Binder variants against the HTH-type transcriptional repressor YvoA

Target sequence, YvoA: MIILDYQDRRPIYEQITEKFRTLIYQGALPAGSRLPSVRQLAMELSINPNTIQRAYMTLEQEGLIYPVKGKGNFVAETQQIQEKSKEDFRKEFLELVRRGINTGMTEEELMTLVQKGYEEEQR

Starting binder sequence: SESVFSKFLVLYLKSNGVVDKDAFIEILKDGESGPFGKLAKKALKEVEKEDSDKNINKLLLKYMKEFFEAADAAAEAAEN

Structure prediction before any mutation:
């Protein structure tokens, strides 16, 4: 059963690779997460195992996952992942700030919300 | 049976940009009788009330992380 957007003209392995990148960058697959085996995931998705293998090889080449002999593939903690995650957060945060300004929020109000956010995480 | 985390991963990968809310709920209902039943009940309450596709997607990503962390903690404790 095909699981991917039929309107997406990219190769299936690229679509799967991008979905994994999204999960990793957004923290849904934290560092140390164990990925399903190639065979298990191919069976669950009803696609050729070679497609999953190619996606995993691409993720490994990008430094996003690493193999552990006898245990499978795991999500890496790398400087590149951290920098990309921060860059994405920065863009989203600036967009929220722009919307806040258009709603009439002041710089002081936005700075207070940032401080409040840090205080709530410490409790 | 497969872990809730693994089922969430497959659900996300099967989506065409919109997570199937009914499938999400089904996985969570099955998970209520599992080792993380309290977490499953919490997630189910939030997901059932949510009608926005964007927010359903966010909830899947949130709980994928939480179920992984719960399973990881349980596995670490069992090895010690």

Every structure and binding outcome below is a computational prediction, and none has been measured in an experiment.

Trial 1. The replacement is L13→A, in helix 1 of the starting binder, where the leucine rests against target K19, F20, L41 and L45. The variant is a poorer predicted binder, so the starting design remains the current lead. No reliable placement on the target emerges, and the alanine's contacts cannot be read. Most likely a methyl group is too small to cover the largely nonpolar patch that leucine occupies.

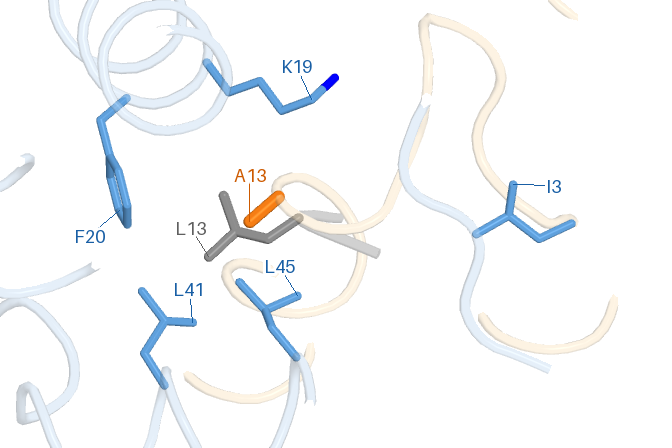
L13→A beside target K19, F20, L41 and L45, with the old side chain in gray, the new one in orange and target residues in blue. Dashes in these pictures mark polar contacts in a single prediction; a bond that most other predictions lack is treated as absent in the text.

Trial 2. L9→K changes a helix 1 leucine that touches target F20 and P36. This ranks far lower, and the leucine stays. The position of the binder on the target again becomes uncertain. Phenylalanine and proline offer nothing to balance a positive charge, so burying a lysine against them is probably costly.

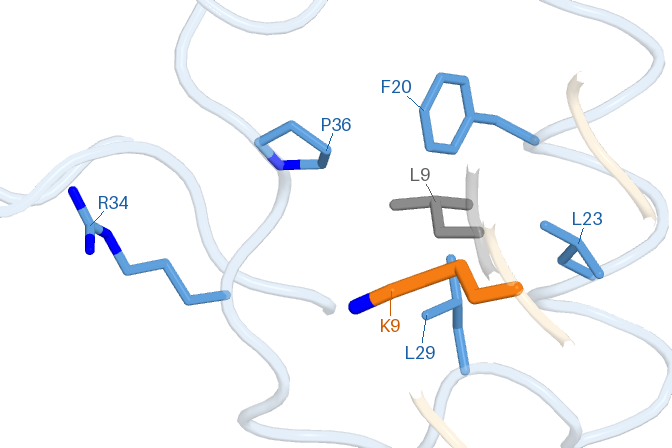
L9→K, shown with target F20, L23, L29, R34 and P36.

Trial 3. The same leucine, against target F20 and P36, is exchanged for its isomer in L9→I. The variant is expected to be a much stronger binder and becomes the current lead. Isoleucine keeps both contacts and also reaches target L29, while binder S6 gains a hydrogen bond to target Q40. Since the two side chains are equal in size and both nonpolar, shape is the likely cause: branching closer to the backbone may fit this patch better and let the helix settle near Q40.

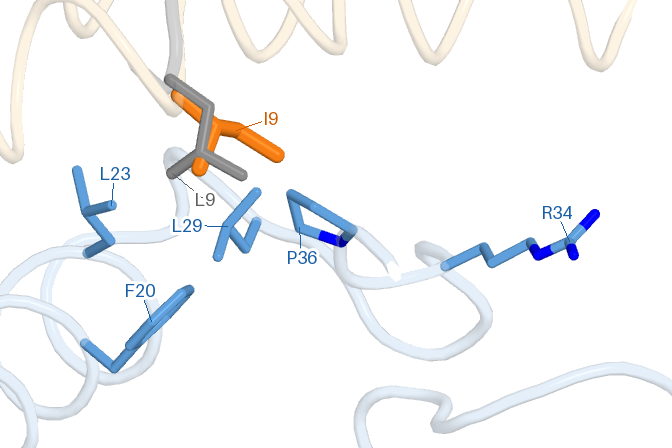
L9→I among target F20, L23, L29, R34 and P36.

Trial 4. F5→L and S6→A in helix 1 are combined with M64→I in helix 4. In the current lead, F5 lies against target L29 and S33, S6 hydrogen bonds to target Q40, and M64 meets target L23, A28 and L29. The set is predicted to weaken binding greatly and is dropped. Neither L5 nor A6 holds a lasting contact, and I64 keeps only A28. Binder E2 also loses a hydrogen bond to Q40, and binder I9 loses L29. The shorter side chains appear to uncover the surface around target L29, though the loss cannot be assigned to any one of them.

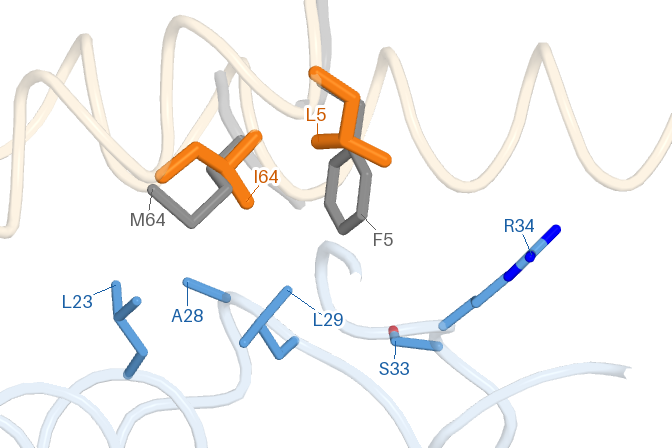
M64→I and F5→L, with target L23, A28, L29, S33 and R34.

Trial 5. The replacements are S6→Y, I9→K and K65→H. S6 bonds to target Q40, I9 sits on target F20, L29 and P36, and K65, in helix 4, only grazes target G27, A28 and P30. By the score the variant is far inferior, and the current lead stands. There is no dependable bound arrangement to inspect. Lysine at position 9 is a plausible cause given trial 2, but the tyrosine and histidine may contribute.

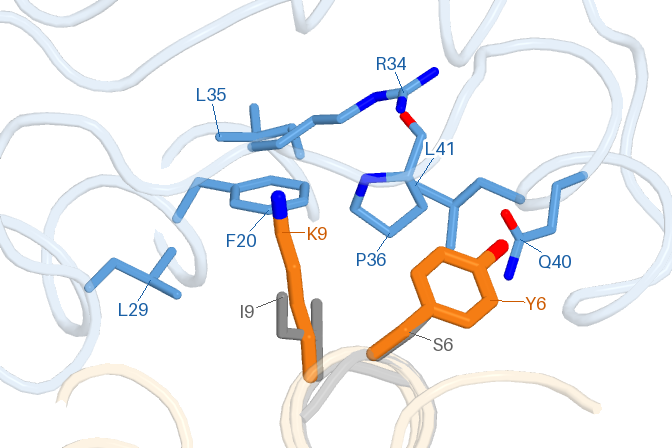
I9→K and S6→Y, with the variant laid onto the earlier design's pose, near target F20, L29, P36, Q40 and L41.

Trial 6. V10→N puts a polar amide in place of a helix 1 valine that leans on target E44. The result is a much poorer predicted binder, and valine is retained. Asparagine still touches E44, so the contacts do not explain the drop. Its low preference for helices, or the cost of partly burying an amide without a hydrogen bond partner, could be responsible.

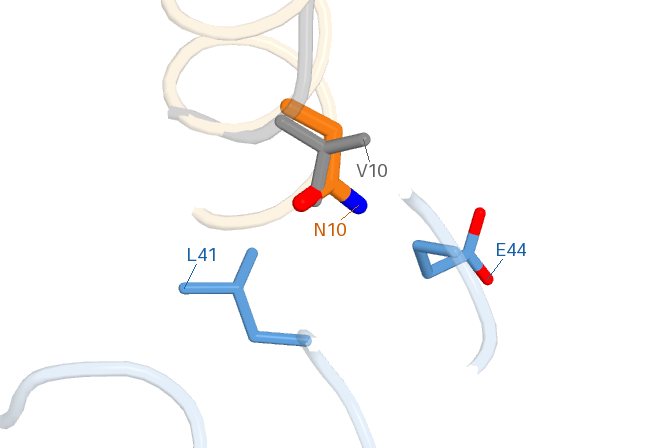
V10→N next to target L41 and E44.

Trial 7. At the end of helix 1, K14→F replaces a lysine that lies along target L45. The variant ranks far below the current lead and is set aside. Phenylalanine keeps L45 and adds M1, I2 and I3 at the target's N-terminus, but binder E2 and S6 both lose their hydrogen bonds to target Q40. The ring may shift the helix, gaining contact at one end at the expense of the other. Touching more of the target does not by itself improve the prediction.

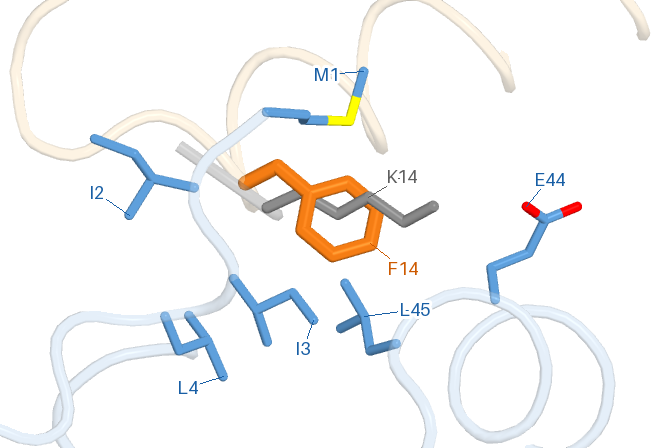
K14→F with target M1, I2, I3, L4, E44 and L45.

Trial 8. K14→R, N16→P and M64→I are made together. K14 contacts target L45, N16 in the loop after helix 1 brushes target I3, and M64 covers target L23, A28 and L29. Binding is expected to be much weaker, and none of the three is kept. R14 only skims target I3, L4, E44 and L45, and P16 is similarly loose against target I3, L4 and D5. I64 again retains just A28, as in trial 4, which suggests that isoleucine lacks methionine's reach. Proline may also strain the loop, but these effects are not separated.

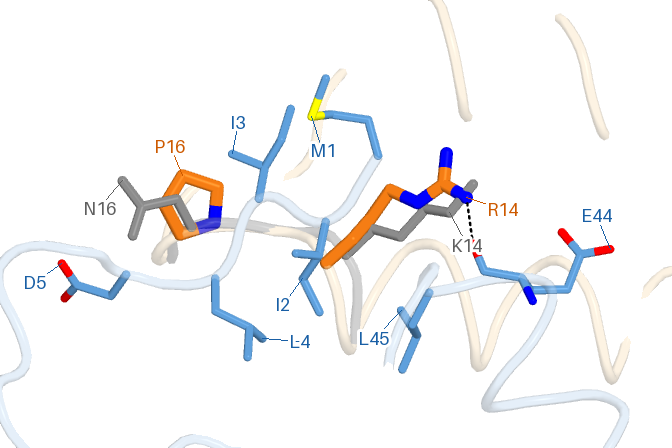
K14→R and N16→P, shown with target I3, L4, D5, E44 and L45.

Trial 9. M64→F is tried alone, at the helix 4 methionine that spans target L23, A28 and L29. It is predicted to weaken binding sharply, so methionine stays. The ring touches the same residues, leaving no obvious explanation in the contacts. One inference, consistent with the isoleucine variants, is that this site suits a flexible, unbranched chain better than a rigid or branched one.

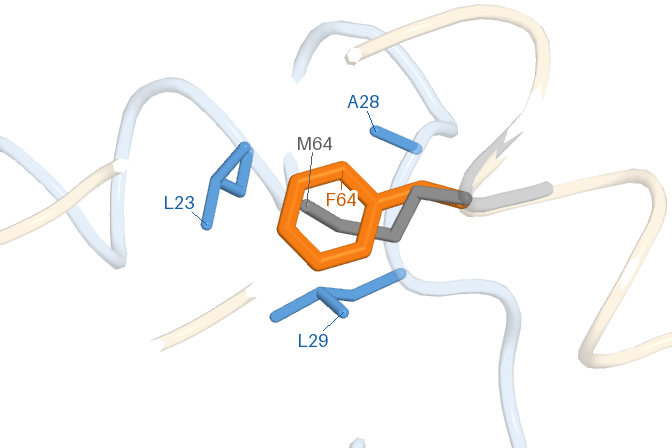
M64→F against target L23, A28 and L29.

Trial 10. E2→M alters the binder's N-terminal loop, where the glutamate hydrogen bonds to target Q40 and lies close to the like charge of target E44. The variant is a better predicted binder and takes over as the current lead, carrying I9 with it. Methionine lies against both Q40 and E44, and binder K65 now rests on target P30, although the hydrogen bond from binder S6 to Q40 is gone. Relief of the charge repulsion, together with the new packing, probably outweighs the lost hydrogen bonds.

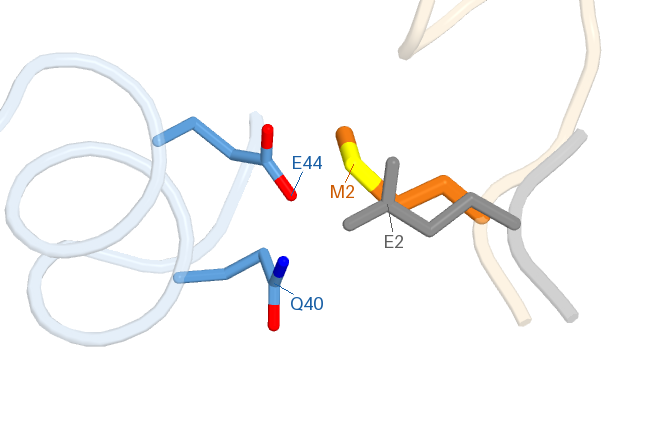
E2→M beside target Q40 and E44.

Trial 11. D72→I changes a helix 4 aspartate that has no consistent contact with the target. The variant ranks about level with the current lead and is not adopted. Isoleucine finds no lasting partner either, and binder K65 loses its contact with target P30. In this setting, position 72 seems too far from the target for its chemistry to matter much.

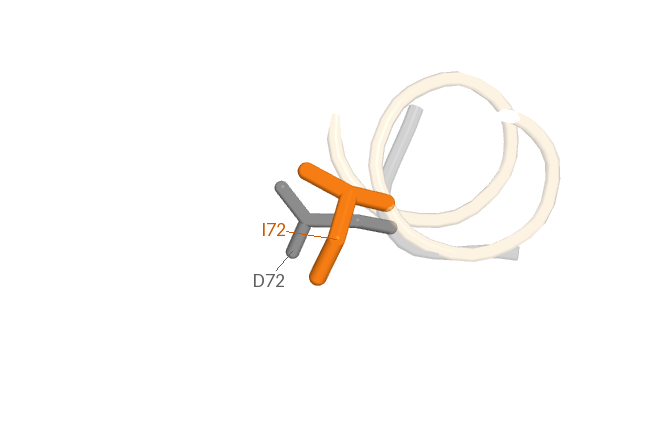
D72→I, with no target residue close enough to be drawn.

Trial 12. Y12→L in helix 1 accompanies N55→M and L61→M in helix 4. Y12 lies across target K19 and L23, N55 has no stable target partner, and L61 touches target A28. The combination is inferior by the score and is not carried forward. L12 keeps L23 but loses K19, M55 stays unengaged, and M61 still meets A28. Binder M2 gains target P36, while binder M64 comes away from target L23, A28 and L29. Either the missing ring or the disengaged M64 could account for the decline.

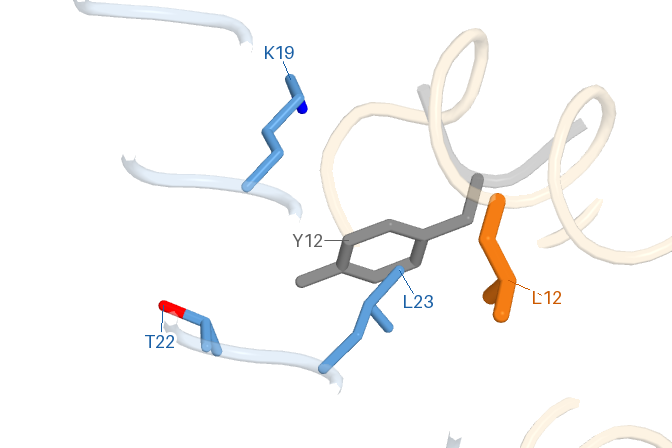
Y12→L with target K19, T22 and L23.

Trial 13. The replacements are Y12→V, N16→G and K54→N. Y12 contacts target K19 and L23, and N16 lightly touches target D5. K54, in helix 4, forms a hydrogen bond to the backbone of target E120 and a salt bridge with target E121. This variant is expected to be a far weaker binder, leaving the current lead in place. V12 reaches only L23, G16 grazes target L4, N54 hardly meets E121, and binder K65 loses target A28. Less coverage at position 12, a more flexible loop and the lost polar interactions are all possible causes.

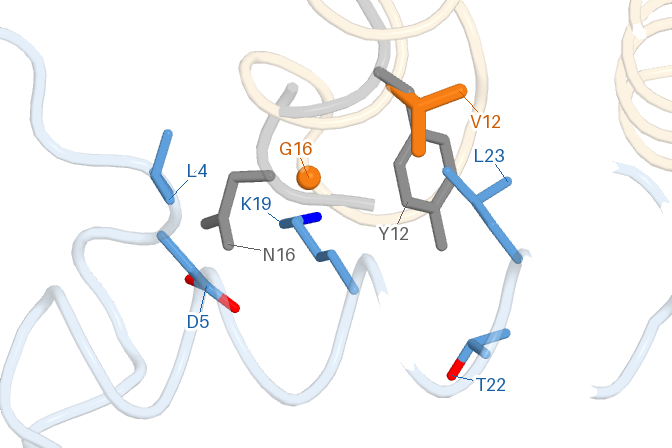
Y12→V and N16→G near target L4, D5, K19, T22 and L23.

Trial 14. Y12→F, K14→R and S15→P cluster around the end of helix 1. Y12 rests on target K19 and L23, K14 rests on target L45, and the backbone of loop residue S15 hydrogen bonds to K19. The variant ranks much lower and is discarded. F12 preserves the tyrosine's contacts and adds target T22, but R14 makes only glancing contact with target K19, E44 and L45. P15 touches target L4 and lacks the bond to K19, while binder K65 loses target A28 and P30. As the ring's packing survives, arginine and proline look the likelier causes, though neither is tested alone.

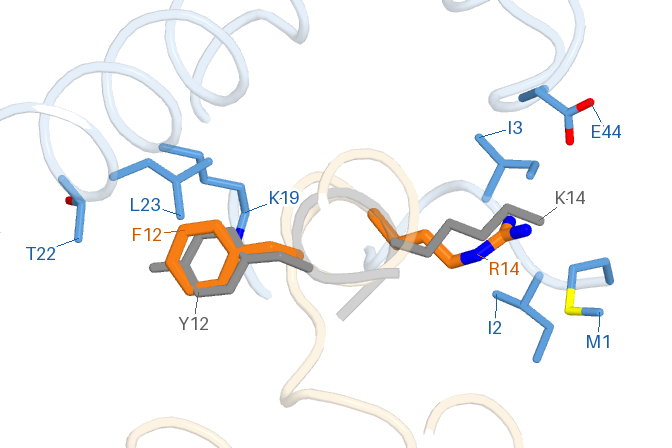
Y12→F and K14→R, with target I3, K19, T22, L23 and E44.

Trial 15. I9→T replaces the isoleucine seated on target F20, L29 and P36. The change is predicted to weaken binding, and isoleucine is kept. Threonine holds F20 and P36 but not L29, and binder K65 slips off target A28 and P30. Threonine branches as isoleucine does but is shorter and carries a hydroxyl. Taken with the leucine and lysine variants, this suggests that the site favors isoleucine's shape and its nonpolar bulk together.

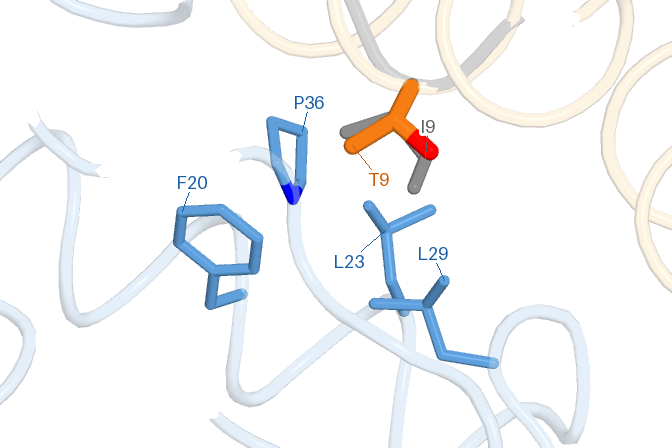
I9→T among target F20, L23, L29 and P36.

Trial 16. L13→Y places an aromatic residue where leucine meets target K19, F20, L41 and L45. The variant is a far poorer predicted binder, so the current lead is unchanged. As with alanine in trial 1, the binder cannot be placed with confidence. Tyrosine is probably too large for the space and may bury its hydroxyl. Declines with both a smaller and a larger side chain point to a pocket of about leucine's size.

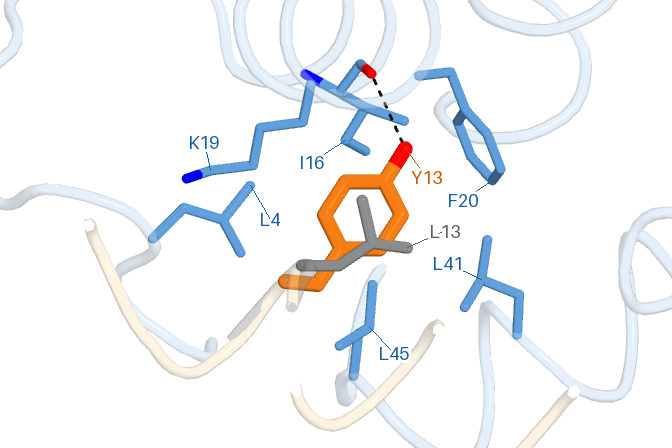
L13→Y, shown with target L4, I16, K19, F20, L41 and L45.

Trial 17. F68→A, A71→E and D72→I all fall in helix 4. F68 covers target P30, G32 and S33, whereas A71 and D72 have no persistent target contact. The variant ranks higher and becomes the current lead with all three replacements. A68 keeps P30, I72 takes over G32 and S33, and E71 does not engage the target. D72→I alone makes little difference in trial 11, so removing the ring one turn away may let isoleucine approach this target loop. That cooperation is an inference, and a contribution from E71 cannot be excluded.

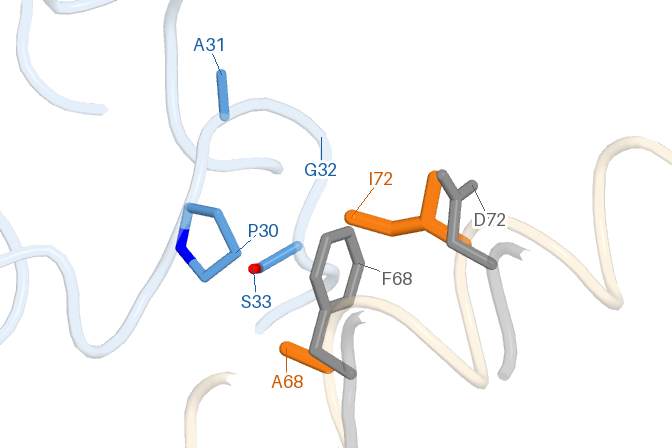
F68→A and D72→I beside target P30, A31, G32 and S33.

The best design overall is that of trial 17, which carries E2→M, L9→I, F68→A, A71→E and D72→I. It ranks far higher than the starting design, and its interface is predicted with confidence.

Final binder sequence: SMSVFSKFIVLYLKSNGVVDKDAFIEILKDGESGPFGKLAKKALKEVEKEDSDKNINKLLLKYMKEFAEAEIAAAEAAEN

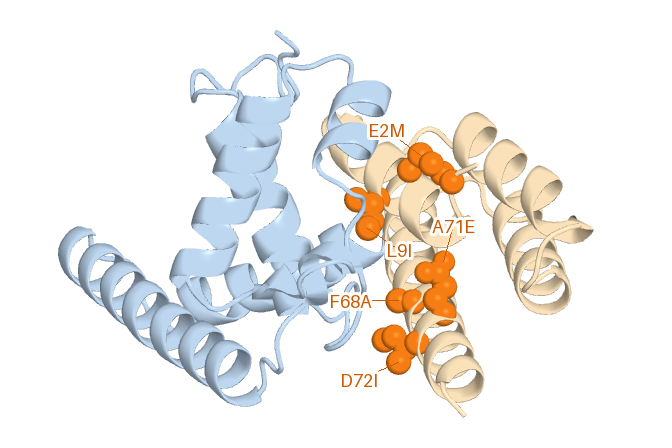
The whole final complex, with the target in pale blue, the binder in pale orange and the side chains that differ from the start as orange spheres.

Against YvoA, the predictions favor a binder whose helix 1 lays closely fitted nonpolar side chains on target F20, L23, L29, P36, L41 and L45. The clearest preferences are isoleucine at binder position 9 and leucine at 13. Single replacements also support valine at 10, lysine at 14, and an uncharged methionine at 2 beside target Q40 and E44. Binder F5 on target L29, binder Y12 on target K19 and L23, and the backbone hydrogen bond from binder S15 to K19 appear worth preserving, although they are changed only in combinations.

Helix 4 covers the target loop from A28 to S33. Here the predictions favor flexible methionine at binder position 64, flanked by L61 and K65, and a small residue at 68 paired with isoleucine at 72, a pairing seen only alongside binder E71. Across the interface, they disfavor a charged or polar residue at 9, asparagine at 10, a much smaller or larger side chain at 13, phenylalanine at 14 or 64, and a negative charge next to target E44.